The site on this target, an S-layer homology domain-containing protein from Eubacteriales, poses a mixed chemical problem. Its helices and loops present hydrophobic side chains next to acidic ones and to exposed backbone. A binder has to cover the greasy surface without stripping water from polar groups and leaving them unpartnered. All structures and outcomes described here are model predictions, and none comes from an experiment.

Target sequence: MTSLEFQPDNKMMGLDFLMLLQRAIGITPDDLFVYTEKTIPFGPEEPITRGQAMSILADVMTLAGFGADLTAEEESALIKDFSDLEGIDEKLKSDAALLIKLGVFQGKDNKLMAPDDIMTSAEAAATLLRLLKSIQ

Starting nanobody (VHH): QVQLVESGGGLVQAGGSLRLSCGASGTDGNFNLMGWYRQASGKQRELVASILSNGESNYADSVKGRFTISRDNAKNTVYLQMNSLKPEDTAVYYCKALQFRGNRFRSYWGQGTQVTVSS

Residues are numbered sequentially along each chain, not by an antibody scheme. Target residues are always marked as such, and all others belong to the binder.

At the start, the third binding loop, CDR3, reaches target I25, I27, D31, L63, A64 and I135. CDR1 also meets target L63 and A64, and joins CDR2 and the framework around target V34, Y35 and E37.

## Round 1: F100W and F105D

Together, the CDR3 changes F100W and F105D are predicted to weaken binding greatly. F100 normally rests against target A64, F66 and I135, while F105 lies among target I25, G26, I27, L63 and A64. The variant cannot be placed reliably. Burying a charged aspartate among hydrophobic groups is a likely cost, though the tryptophan's share is unknown. The starting design stays.

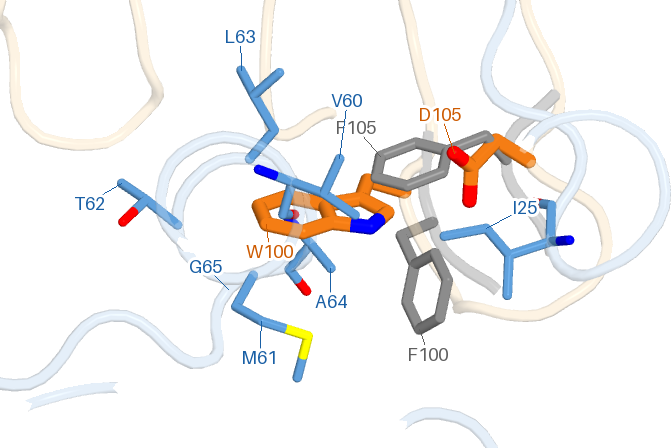
F100W and F105D overlaid on the earlier pose, with old side chains gray, new ones orange, and target residues, including I25, L63 and A64, blue. Only one of the repeated predictions is pictured each time, with dashes for its possible hydrogen bonds; a bond that most other predictions lack is treated as absent in the text.

## Round 2: L98A and F105L

Predicted affinity falls sharply with L98A and F105L, both in CDR3. Alanine loses the contact that L98 makes with target D31. L105 keeps the backbone hydrogen bond to target I25 and still touches target I27, but no longer reaches target L63 and A64. Both changes remove bulk and probably leave the interface underfilled, and neither is kept.

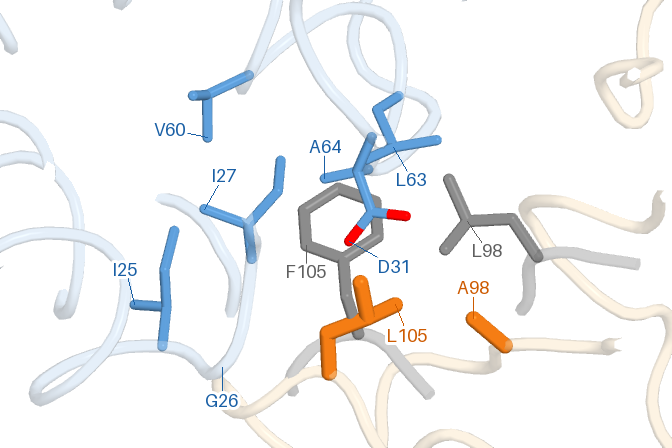
L98A and F105L with target I25, I27, D31, L63 and A64.

## Round 3: N103H

N103H, in CDR3, is predicted to be neutral. Histidine keeps the asparagine's contact with target I135, adds a hydrogen bond to that residue's backbone and touches target Q136. These additions lie at the end of the target chain, where competition from water may leave them worth little. N103 remains.

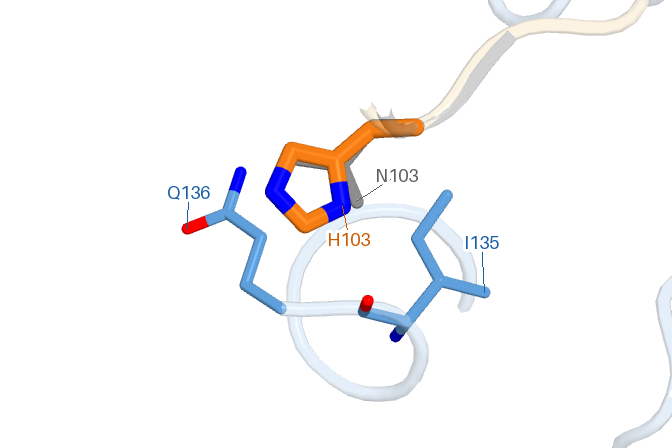
N103H beside target I135 and Q136.

## Round 4: Y59R

With Y59R in CDR2, predicted affinity is essentially unchanged. Y59 hydrogen-bonds to target E37 through its backbone, whereas R59 only grazes that glutamate. The bond from N32 to the backbone of target A64 is also lost. An arginine near an acid does not guarantee a salt bridge, and none appears here. The tyrosine stays.

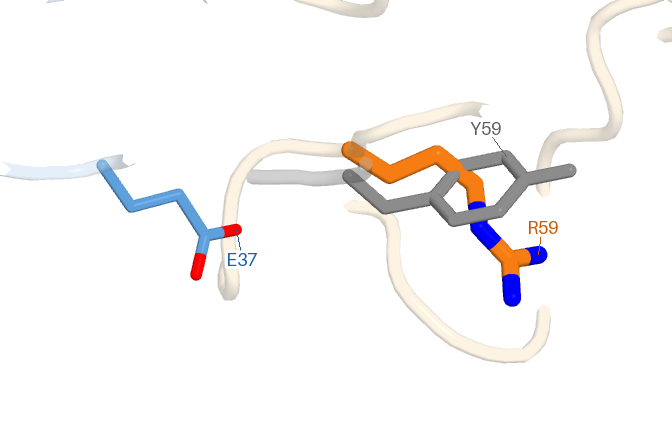
Y59R near target E37.

## Round 5: L33I

The CDR1 change L33I is predicted to strengthen binding. Isoleucine lies against target Y35 and L63, just as leucine does. The differences appear nearby: framework Y37 gains a hydrogen bond to target Y35, and L98 loses contact with target D31. Isoleucine branches closer to the backbone, which may adjust how the binder settles around the target tyrosine while keeping the surface hydrophobic. This becomes the best design so far.

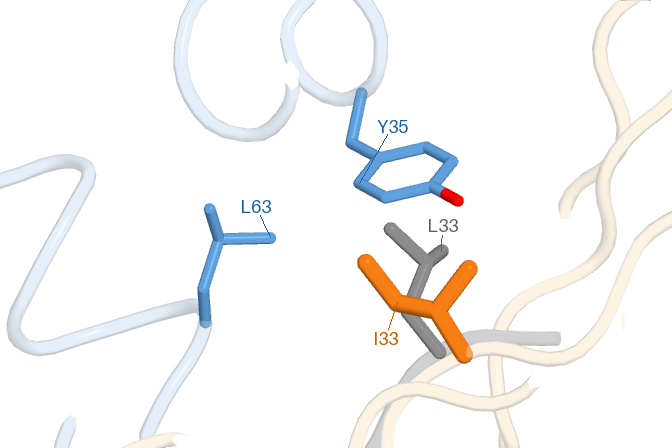
L33I with target Y35 and L63.

## Round 6: F100W and R104Y

Combining F100W with R104Y in CDR3 is predicted to be deleterious. Tryptophan covers target A64, F66 and I135, as phenylalanine does. Tyrosine still touches target I25 but gives up the arginine's hydrogen bonds to the backbone of target R23 and A24. Contacts around target Y35 also rearrange, and its bond with Y37 disappears. Arginine is well suited to donating hydrogen bonds to backbone carbonyls, so its loss is a plausible but unisolated cause. Both changes are dropped.

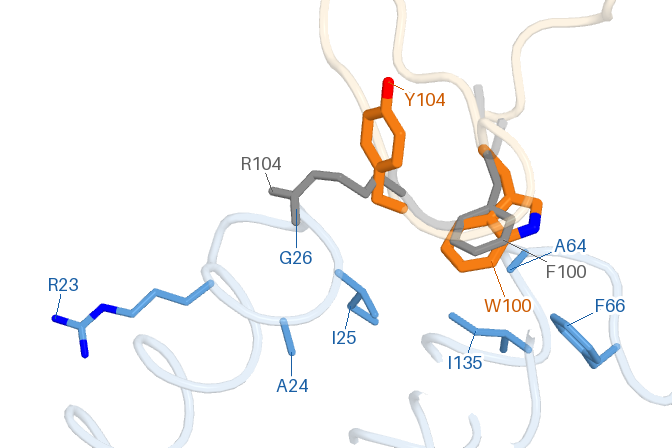
F100W and R104Y with target R23, A24, I25, A64, F66 and I135.

## Round 7: S50W and N58K

The CDR2 pair S50W and N58K leaves predicted affinity about where it was. Tryptophan keeps the serine's contact with target Y35 and extends to target E37. Lysine, despite its complementary charge, only brushes that glutamate, against which N58 rests. A gain and a loss may cancel, or both may be minor. The pair is not carried forward.

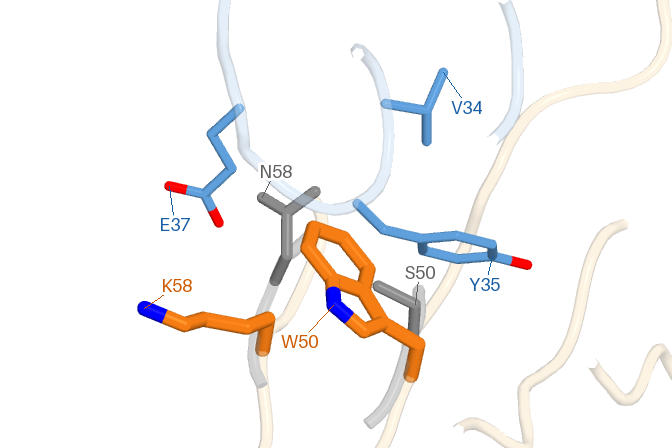
S50W and N58K near target V34, Y35 and E37.

## Round 8: G29Q and L98I

Predicted affinity rises with G29Q in CDR1 and L98I in CDR3. Position 29 has no lasting contact with the target as either residue. At this stage L98 touches target Y35, and isoleucine keeps that contact while also reaching target D31. A better fit at 98 is the more direct explanation, although replacing a flexible glycine could also influence the shape of CDR1. Both changes join L33I in the best design so far.

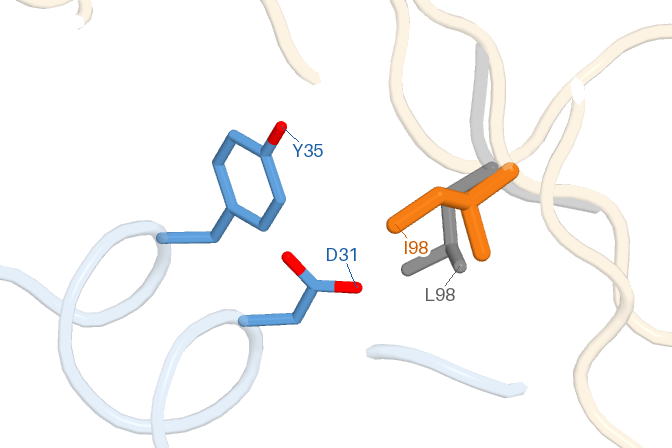
L98I with target D31 and Y35.

## Round 9: I98F

I98F is predicted to weaken binding. The ring retains target D31 and Y35 as neighbours and adds target I27, while S107 gains a hydrogen bond to target D31. Elsewhere, however, I33 leaves target L63, Y37 loses its bond to target Y35, and N32 loses its bond to target A64. The larger side chain seems to gain local contact by unseating other parts of the binder. I98 is retained.

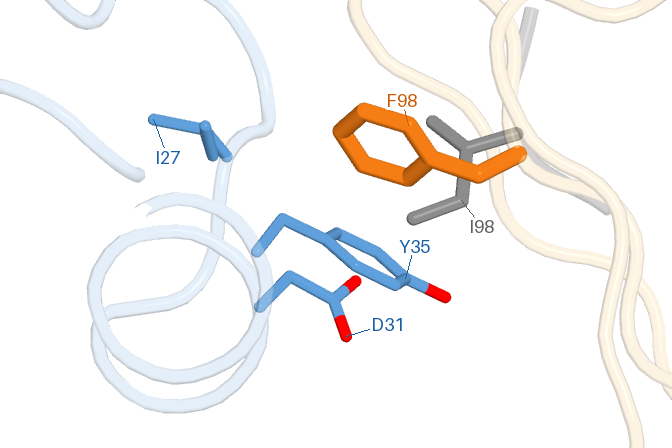
I98F among target I27, D31 and Y35.

## Round 10: I98A and F105V

I98A with F105V is predicted to be strongly deleterious. I98 normally touches target D31 and Y35, and F105 spans target I25, I27, L63 and A64. No dependable arrangement emerges for the variant, so its contacts are unknown. As in round 2, shrinking both side chains probably removes too much hydrophobic surface from CDR3. Neither change is kept.

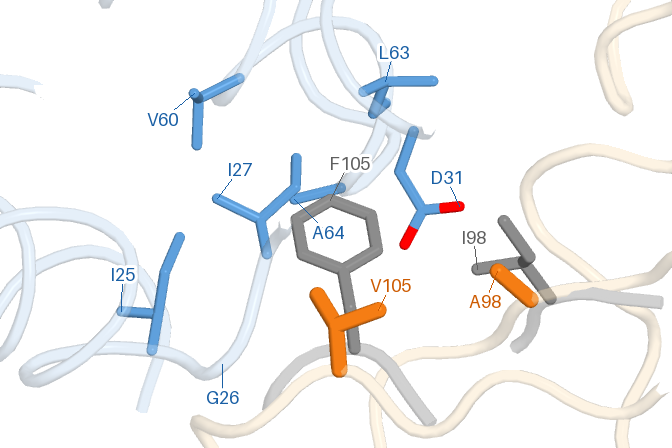
I98A and F105V with target I25, I27, D31, L63 and A64.

## Round 11: S50G and K96L

A large fall in predicted affinity follows S50G in CDR2 and K96L in CDR3. Glycine removes the small side chain beside target Y35, and leucine cannot reproduce the lysine's salt bridge with target D31. The variant's position on the target is uncertain. Leaving the aspartate without a countercharge could be costly, but added flexibility at 50 may contribute too. The pair is discarded.

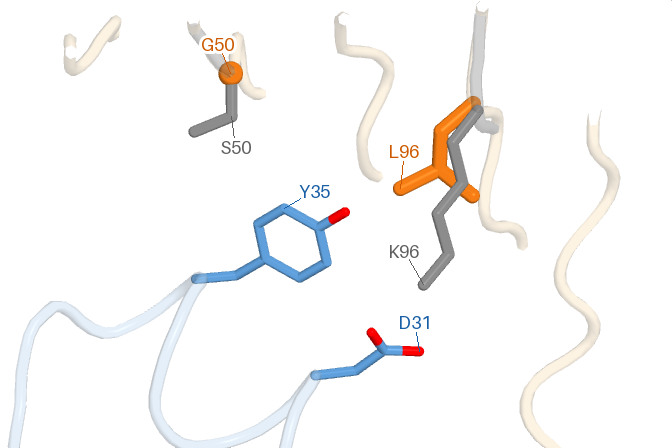
S50G and K96L overlaid on the earlier pose, with target D31 and Y35.

## Round 12: S57G and K96S

S57G and K96S are predicted to weaken binding severely. In CDR2, glycine gives up only a marginal contact with target E37. Serine at 96 loses the salt bridge to target D31 and scarcely reaches target Y35, and N32 loses its bond to target A64. Neither this round nor the previous one isolates position 96, but a hydrophobic and a polar replacement faring alike suggests that the charge matters. S57 and K96 stay.

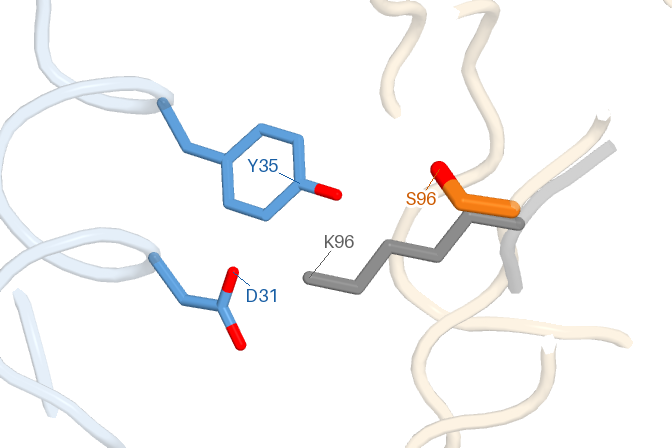
K96S with target D31 and Y35.

## Round 13: I33M and F105Q

With I33M and F105Q, predicted affinity drops steeply. Flexible methionine replaces the branched residue against target Y35 and L63, and a polar amide replaces the ring among target I25, I27, L63 and A64. The modelled complex is too uncertain to show new contacts. Glutamine seems a poor match for that hydrophobic patch, though methionine may share the responsibility. Neither is adopted.

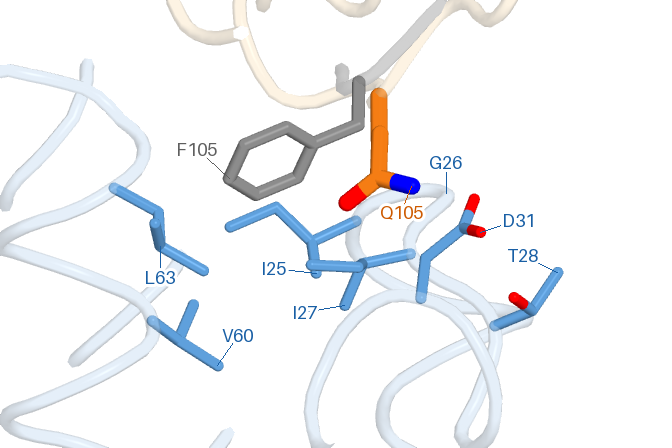
F105Q overlaid on the earlier pose, near target I25, I27, V60 and L63.

## Round 14: S57N

The prediction for S57N in CDR2 is neutral. Serine and asparagine each make only glancing contact with target E37. Exchanging small polar residues at the rim probably leaves them mostly in water, with little effect on the interface. The best design so far keeps S57.

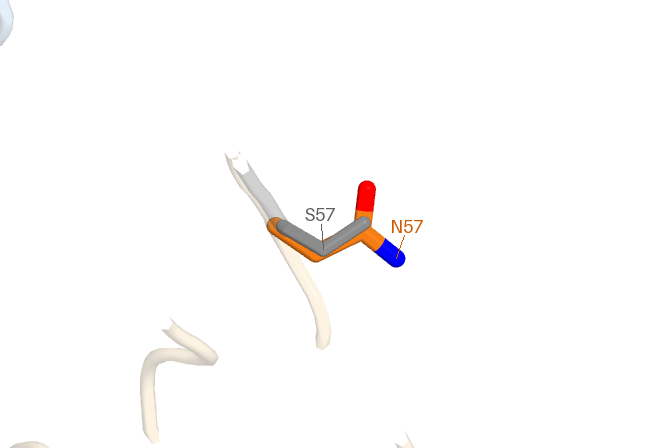
S57N, with no target residue close enough to be drawn.

## Round 15: S50Q and N103D

S50Q in CDR2 and N103D in CDR3 are together predicted to be highly deleterious. Glutamine stays against target Y35 and adds a hydrogen bond to its backbone, while aspartate preserves the contact with target I135. N58 gains a bond to target E37, and Y37 loses its bond to target Y35. These contacts do not explain so large an effect. A new negative charge near the target's C terminus is one possible cost. Both changes are set aside.

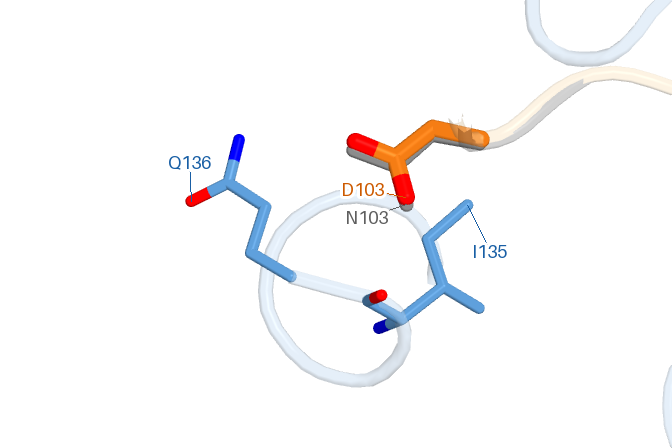
N103D beside target I135 and Q136.

## Round 16: F105L

On its own, F105L makes predicted affinity fall sharply. Leucine is hydrophobic, but it lacks the broad, flat ring that spans target I25, I27, L63 and A64, and the variant finds no reliable placement. Because nothing else changes, the loss belongs to position 105, consistent with leucine's shorter reach in round 2. F105 remains.

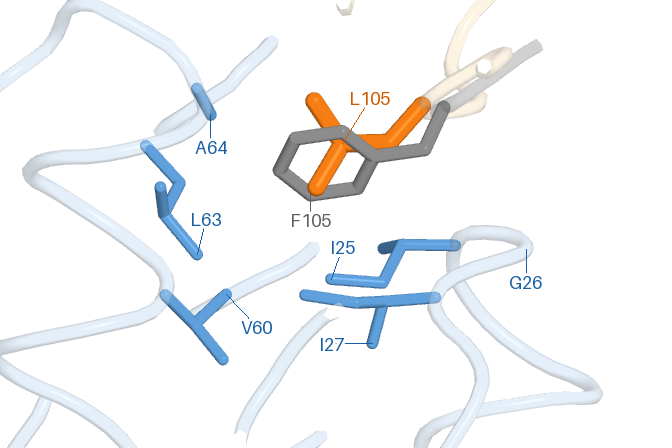
F105L with target I25, I27, V60, L63 and A64.

## Round 17: F105I

F105I is predicted to weaken binding greatly. Again the complex is too uncertain for its contacts to be read. Isoleucine has leucine's size with different branching, and neither substitutes for phenylalanine between target I25 and L63. Hydrophobicity alone therefore appears insufficient, and the ring's size or shape probably matters. The change is not kept.

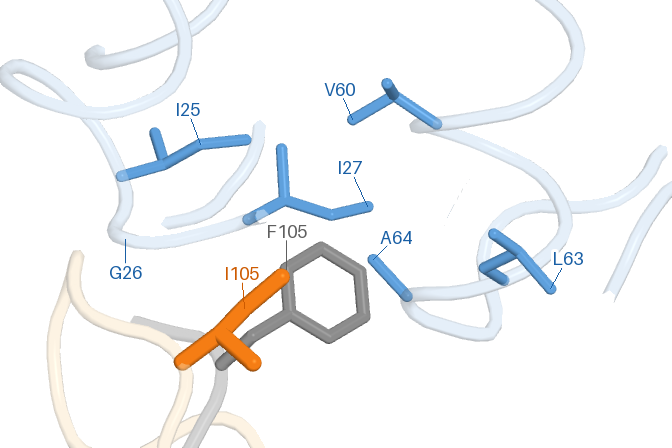
F105I with target I25, I27, V60, L63 and A64.

## The resulting design

The best design overall comes from round 8 and carries G29Q, L33I and L98I. It is predicted to bind far more strongly than the starting nanobody, and its interface is modelled with confidence.

Final sequence: QVQLVESGGGLVQAGGSLRLSCGASGTDQNFNIMGWYRQASGKQRELVASILSNGESNYADSVKGRFTISRDNAKNTVYLQMNSLKPEDTAVYYCKAIQFRGNRFRSYWGQGTQVTVSS

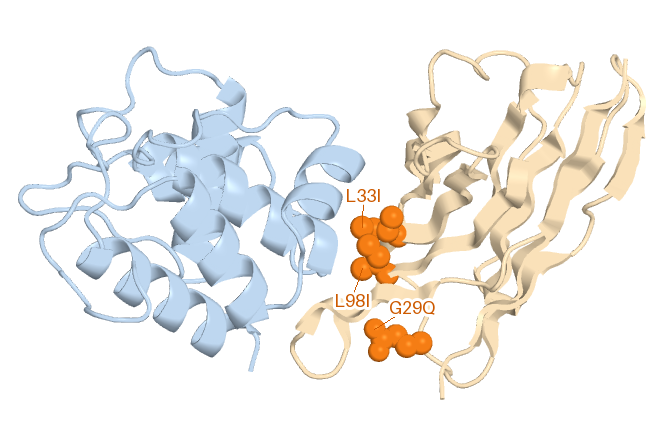
The whole final complex, with the target pale blue, the binder pale orange and the side chains that differ from the start as orange spheres.

## What this target wants

The predictions most clearly favor phenylalanine at 105, with its ring against target I25, I27, L63 and A64 and its backbone bonded to target I25. They also favor lysine at 96 opposite target D31 and, more tentatively, arginine at 104 bonding to the backbone of target R23 and A24. Both of those inferences rest on paired changes. F100 extends the hydrophobic cover over target A64, F66 and I135, and N32, never varied, bonds to the backbone of target L63 and A64.

Around target Y35, the predictions favor medium-sized, branched hydrophobic residues: isoleucine at 33 and probably at 98, with Y37 supplying a hydrogen bond. Positions 57, 58 and 59, near target E37, tolerate some substitutions without predicted gain, and 103 tolerates histidine.

The changes to avoid are smaller or polar residues at 105, a bulky ring at 98, probably any loss of charge at 96, and the combination of S50Q and N103D. Extra contacts alone do not raise predicted affinity here. The favored binder fits the hydrophobic surface closely while keeping partners for target D31 and the exposed backbone.